User: The target is an MmcQ/YjbR family DNA-binding protein from Bacillota.

Target sequence: MKKEEIFEYVQKQYGTIPEYLWSKLPDSAVLRHKNGKWYAVIMTVEKSKLGLEGNDLVDIMDVKCDPEMTSMIIQTYGFLPGYHMNKRHWITILLDGSFSEAKILDFLDMSYDLIDGAGRKEENVSGLQ

Starting nanobody sequence: EVQLVESGGGLVQPGRSLTLSCAASGFTFRRATLGWYRQAPGKQRELVAAIFSDVTVYADSVKGRFTISRDNAKNSIYLQMNSLRPEDTALYYCARSGRDDDGEPNHVWGQGTQVTVSS

Co-folded model of the target and the binder:
Amino acid sequence: MKKEEIFEYVQKQYGTIPEYLWSKLPDSAVLRHKNGKWYAVIMTVEKSKLGLEGNDLVDIMDVKCDPEMTSMIIQTYGFLPGYHMNKRHWITILLDGSFSEAKILDFLDMSYDLIDGAGRKEENVSGLQ
Amino acid sequence: EVQLVESGGGLVQPGRSLTLSCAASGFTFRRATLGWYRQAPGKQRELVAAIFSDVTVYADSVKGRFTISRDNAKNSIYLQMNSLRPEDTALYYCARSGRDDDGEPNHVWGQGTQVTVSS
């Protein structure tokens, strides 16, 4: 999935317009939830800076992930510790064509939902019926 | 109302298999992270396996023996437990991952199903 397709999706689904916050990183886009918090960062980086072989550029997507999952999921191909982000709460996904479009969008939706619910209380206090 | 109902626990001999089921309702199942946790007597509850999208993660103690799966049409997740050992004896919970207003974990839990592995 190309980064332009991601931008089209979040515009239609969430009303998100990419923000470019760093003059030294003009292609690095922040996707901001309507509540003001970031749910994704999309960058183009050299593979060597990610600990990968080669000097080729690759697009990446940083998203929030549940901390219990974050430590385990980075053992799976295509996931890395959050690049330039708090690695307890963020993971990096390679946009190198190895993930299906549906999978990339699932992780976008997860990150959006994690911060969308940050100000809401769970209705079930005990977690038992 | 969110509900998670586990089933399939029981008493089994070492080396045997069990399948746990968890039927979920009251939330958008497809967008949820779901998992199995277990708590042995005198121990803290621990993550056994979790699933989101087509991605699964496992605790080291169960890798190669346990398999988590999901069926979106039935709003259900499953835990296939093979090559059971006495140390797998625990109360097994289905959970939907969640966070409170402060960003701390606040999962929704089922009531649990007992698995006892004994000769």

Advisor: All structures and binding changes here are computational predictions, not measurements.

User: What do G98K, D101Y and N106R do together in the nanobody's CDR3?

Advisor: The modelled interface is about as good as before, so the starting design remains the current lead. D101 only grazes target A118, G119 and K121, whereas Y101 rests against target G117. Binder positions 98 and 106 make no lasting contact in either form, and binder V57 loses its contact with target M69.

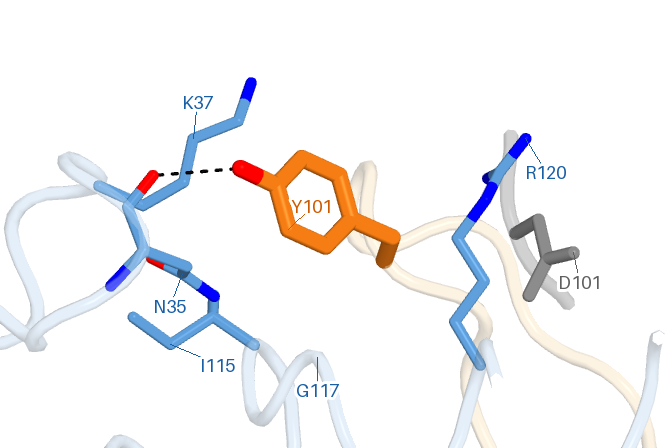
D101Y near target N35, K37, I115, G117 and R120, with the old binder laid onto the new pose, the old side chain gray, the new one orange and target residues blue. Only one of the repeated predictions is pictured each time, with dashes for its possible hydrogen bonds; a bond that most other predictions lack is treated as absent in the text.

User: What about D101E alone?

Advisor: Predicted binding is essentially unchanged, and the substitution is not kept. The longer glutamate forms a salt bridge with target K121, which aspartate only brushes, while binder V57 again loses target M69. A new charge pair need not bring a net gain.

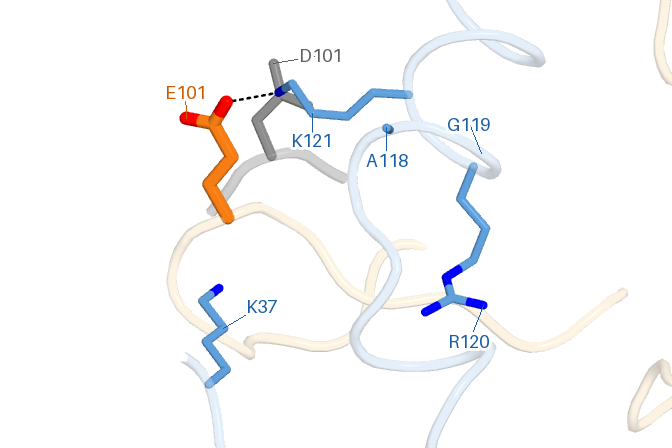
D101E with target K37, A118, G119, R120 and K121.

User: How does the trial combining R31Q in CDR1 with R99H and V108R in CDR3 fare?

Advisor: The modelled interface improves, making this the current lead. R99 only skims the target around P67 and L114. H99 sits against both, and its backbone hydrogen-bonds to that of L114. Q31 gives up arginine's hydrogen bond to target Y14 and salt bridge to target D113, but lies against D109 and D113. Binder position 108 has no stable contact before or after.

Elsewhere, binder R96 takes up a salt bridge with target D113, and binder R30 gains one with target D109. Binder F52 trades target D106 for I73, while binder Y37 and V55 lose some packing. The closer fit at 99 may explain the gain, but this trial cannot separate the substitutions.

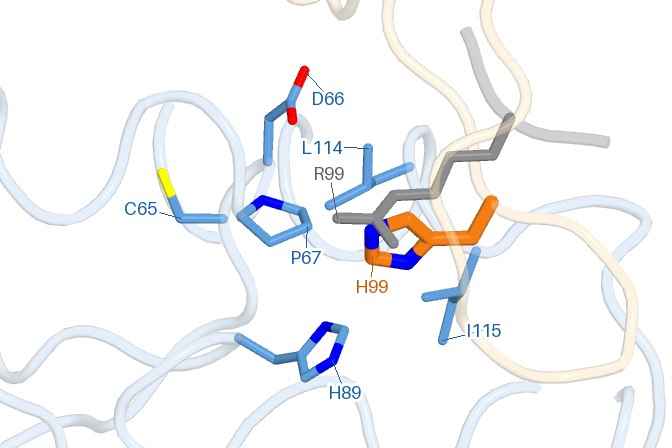
R99H with target C65, D66, P67, H89, L114 and I115.

User: And R96K in CDR3?

Advisor: It is predicted to improve binding and joins the current lead. Both arginine and lysine form a salt bridge with D113 on a target helix, so the contacts do not explain the difference. Lysine's smaller charged tip may simply fit there more easily.

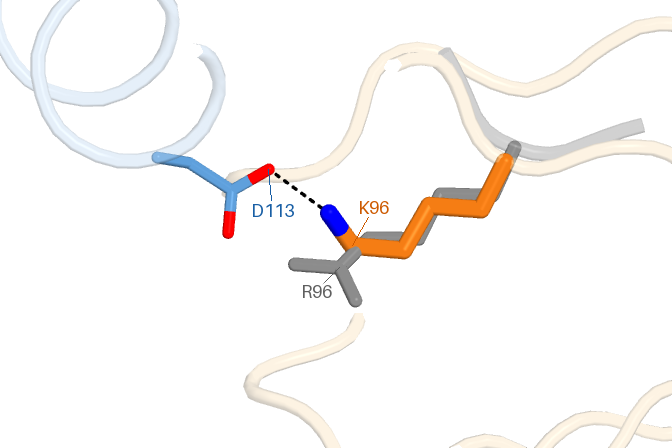
R96K beside target D113.

User: What happens with E104Q, in the same loop?

Advisor: It makes no appreciable difference to predicted binding, and E104 stays. Glutamate forms a salt bridge with target R88, while neutral glutamine finds no regular partner. That bridge seems to contribute little, perhaps because water competes for both charges.

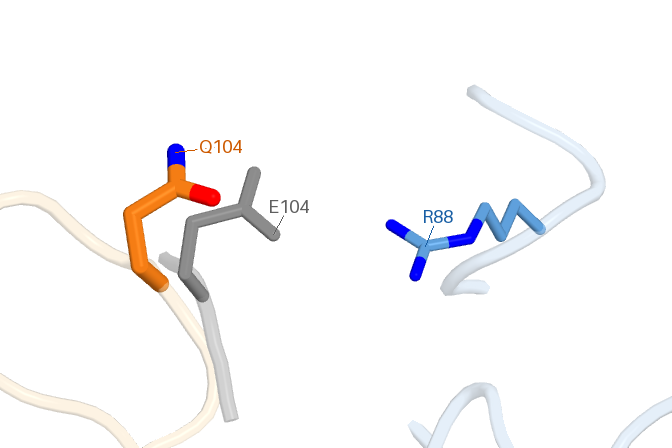
E104Q beside target R88.

User: Suppose A50W and S53Y in CDR2 are combined with D101I in CDR3?

Advisor: The modelled interface deteriorates sharply, and none is carried forward. In the current lead, A50 touches target M69, S53 hydrogen-bonds to target D106, and D101 hydrogen-bonds with target K37 and G119. The variant cannot be placed reliably on the target, so its contacts are unknown. Large aromatic rings replacing small side chains could crowd the interface, though no single substitution can be blamed.

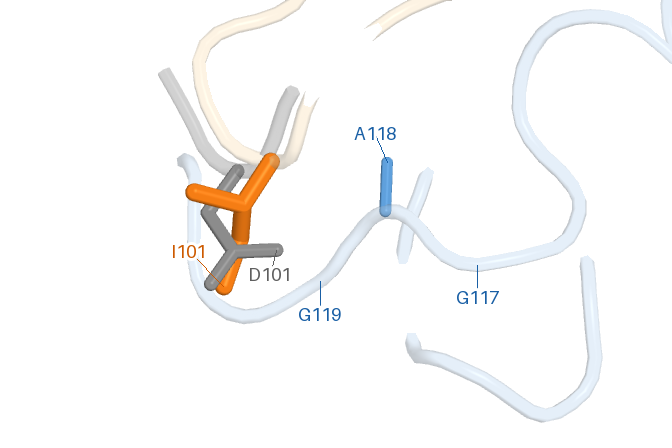
D101I with target G117, A118 and G119.

User: What does T56S do in CDR2?

Advisor: Predicted binding holds level, so the current lead keeps T56. Threonine hydrogen-bonds to target Y77 through both backbone and side chain. With serine those bonds disappear, as does binder V55's contact with Y77, suggesting that this tyrosine is not an essential anchor.

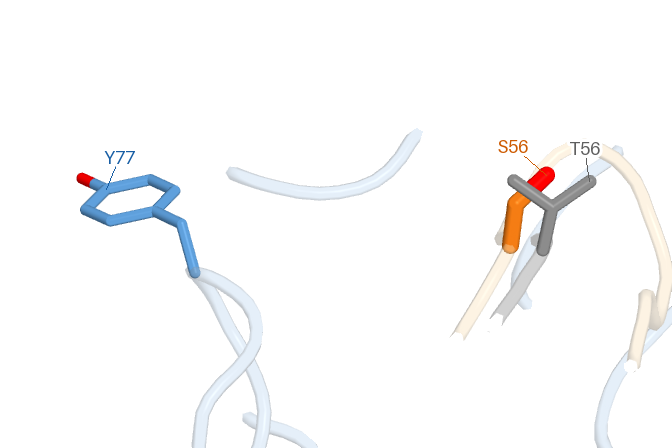
T56S beside target Y77.

User: How about H99L in CDR3?

Advisor: This substitution improves the modelled interface, and the variant becomes the current lead. In the preceding design, H99 lies against target P67 and shares a backbone hydrogen bond with target L114. Leucine preserves both interactions and also nestles against L114, while binder H107 gains a hydrogen bond to target E68. Proline and leucine offer a nonpolar surface, which probably suits leucine better than polar histidine or charged arginine.

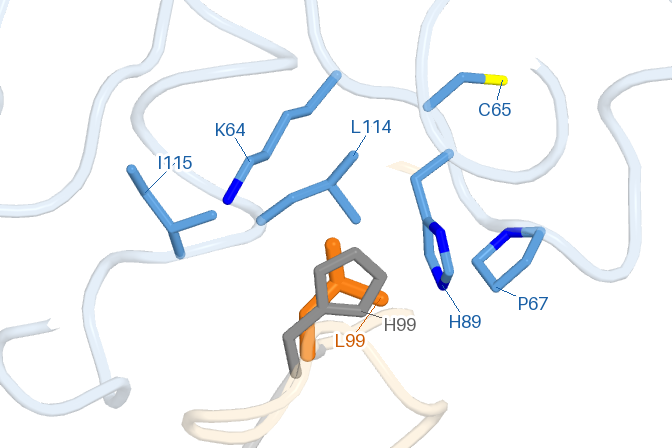
H99L with target K64, C65, P67, H89, L114 and I115.

User: What comes of T33W in CDR1 together with L99F and G103N in CDR3?

Advisor: They are predicted to impair binding severely, so the current lead stands. T33 contacts target M69, and W33 extends to I73 and M110 as well. F99 retains leucine's contacts and adds target K64, C65 and H89. N103 keeps glycine's backbone hydrogen bond to target H89 and adds a hydrogen bond to K64.

Binder F52 also gains target D106, but binder L47, V57 and P105 lose their respective contacts with target M69, I73 and E68. The added bulk may push neighbouring parts of the interface apart, although the individual effects are unresolved. A side chain that touches more of the target does not necessarily make a better design.

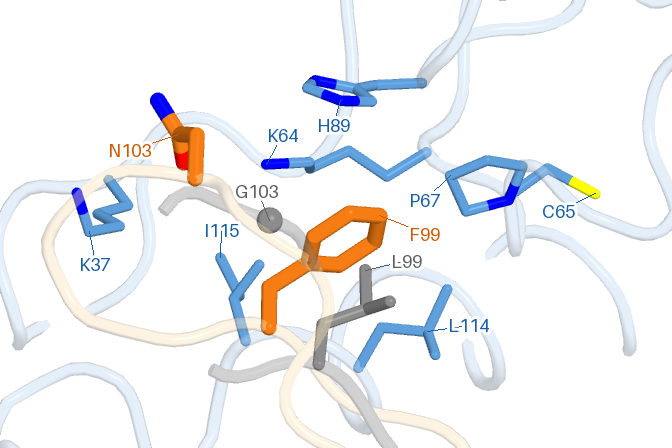
L99F and G103N with target K37, K64, C65, P67, H89, L114 and I115.

User: And D54S in CDR2 with K96R and E104G in CDR3?

Advisor: The modelled interface deteriorates, and the set is dropped. The nanobody sits differently, without the salt bridges from binder D54, K96 and E104 to target K103, D113 and R88, respectively. S54 hydrogen-bonds to target D106 instead, while R96 and G104 hold no persistent contact. The earlier preference for lysine at 96 makes that reversal a plausible contributor, but the other substitutions and the altered pose could also matter.

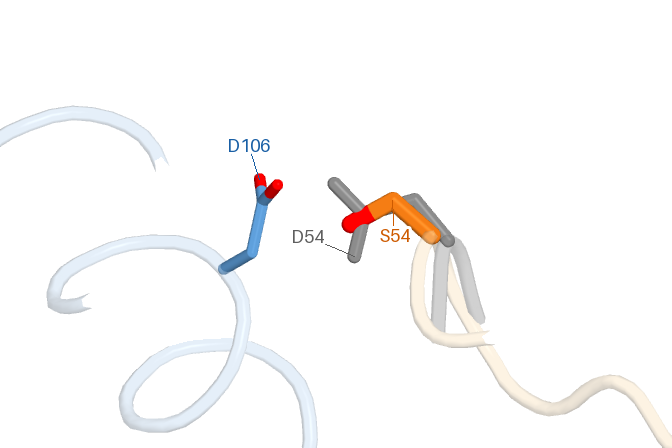
D54S near target D106, with the old binder laid onto the new pose.

User: What is the effect of V55Q in CDR2?

Advisor: The modelled interface is neither better nor worse, and V55 is retained. Both side chains lean on target F79 and F107. Glutamine's methylene groups may stand in for valine against these aromatic rings.

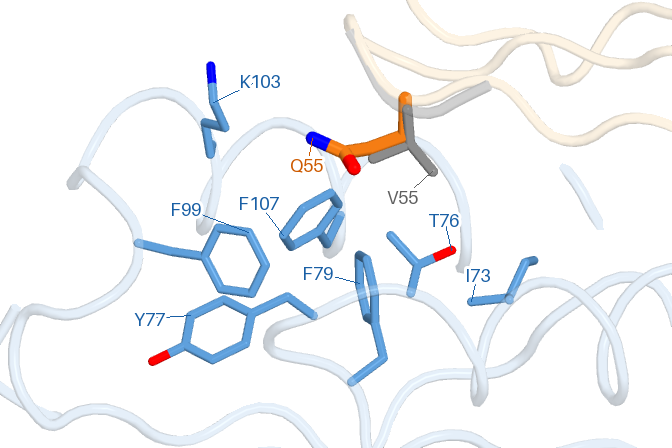
V55Q with target I73, T76, Y77, F79, F99, K103 and F107.

User: And D54G, next to it?

Advisor: Predicted binding scarcely moves, so D54 stays. Glycine loses the salt bridge and only brushes target K103. Neighbouring binder S53 exchanges its hydrogen bond to the target D106 side chain for one to that residue's backbone, bonds to K103 through its own backbone, and meets target F107. This rearrangement may compensate for the missing charge pair.

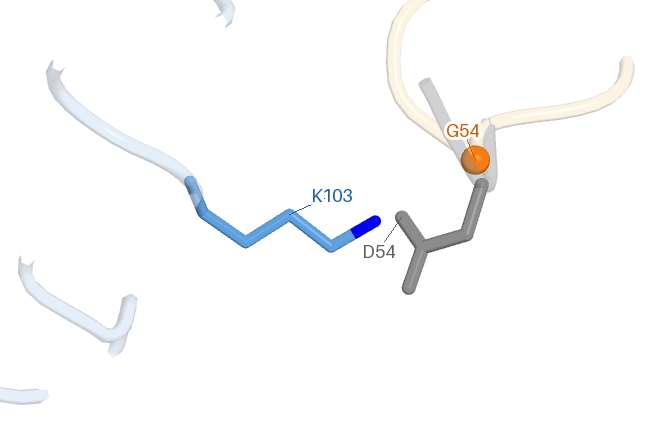
D54G beside target K103.

User: How does P105T in CDR3 compare?

Advisor: It comes out about even in predicted binding and is not adopted. Threonine covers target P67 and E68 as proline does, so the ring appears dispensable. Elsewhere, binder D101 gains contact with target A118, and binder H107 loses its hydrogen bond to target E68.

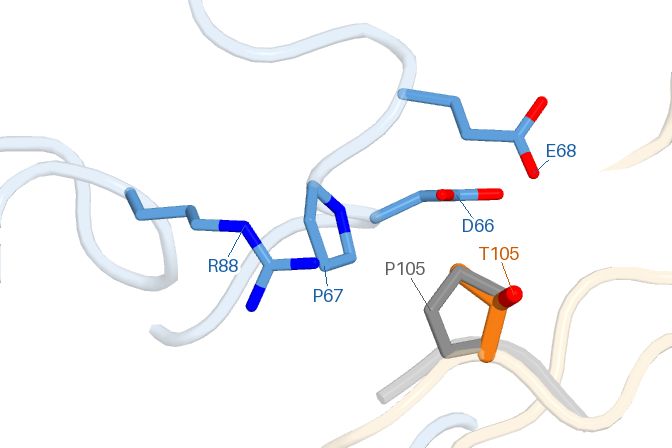
P105T with target D66, P67, E68 and R88.

User: What about S97L, also in CDR3?

Advisor: It is predicted to impair binding, so the current lead keeps serine. S97 fits against target D66 and hydrogen-bonds to it. Leucine touches D66 and target M69 but cannot make that bond, and putting a nonpolar group beside a carboxylate is probably costly. The surroundings shift too: binder L47 loses target M69 and binder L99 loses target P67, while binder V57 and D101 pick up target M69 and A118, respectively.

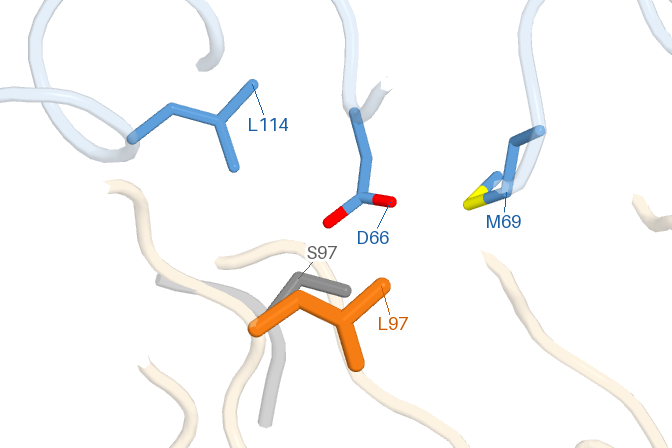
S97L with target D66, M69 and L114.

User: What does A32F do in CDR1?

Advisor: The modelled interface deteriorates, and A32 is kept. Alanine hardly reaches target D113, whereas phenylalanine presses against it. No lost contact accounts for the result. The ring may shield the aspartate from water without offering it a polar partner.

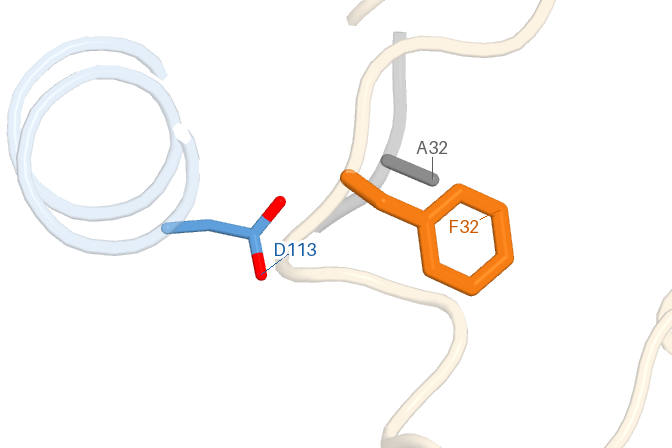
A32F beside target D113.

User: Which design is best overall, and what does this target want from a binder?

Advisor: The best carries R31Q, R96K, R99L and V108R relative to the start. Its predicted binding is far better, and its interface is modelled with confidence.

Its sequence: EVQLVESGGGLVQPGRSLTLSCAASGFTFRQATLGWYRQAPGKQRELVAAIFSDVTVYADSVKGRFTISRDNAKNSIYLQMNSLRPEDTALYYCAKSGLDDDGEPNHRWGQGTQVTVSS

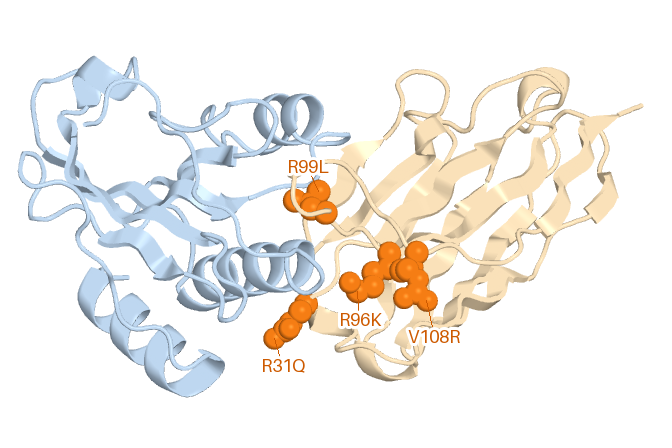
The whole final complex, with the target pale blue, the binder pale orange and side chains that differ from the start as orange spheres.

The predictions most clearly favor three choices in CDR3: lysine at 96 to pair with target D113, a small hydrogen-bonding serine at 97 for target D66, and nonpolar leucine at 99 against target P67 and L114. Each is supported by a single-substitution comparison, unlike Q31 and R108.

In the modelled complex, binder T33, L47, A50, F52, V55 and V57 cover a hydrophobic target patch of M69, M72, I73, F79, F107 and M110. Polar side chains meet the nearby acidic groups: binder R30 pairs with target D109, binder S53 bonds to target D106, and binder Y37 and H107 bond to target E68. Binder positions 54, 55, 56, 101, 104 and 105 each tolerate the single substitution tried, without a predicted gain.

The predictions favor keeping binder positions 32 and 97 small, avoiding bulky nonpolar groups against the target's aspartates. More tentatively, since those substitutions come in combinations, they also argue against large aromatics at binder positions 33, 50, 53 and 99. They reward side chains that match the local chemistry and size more than those that simply add contacts.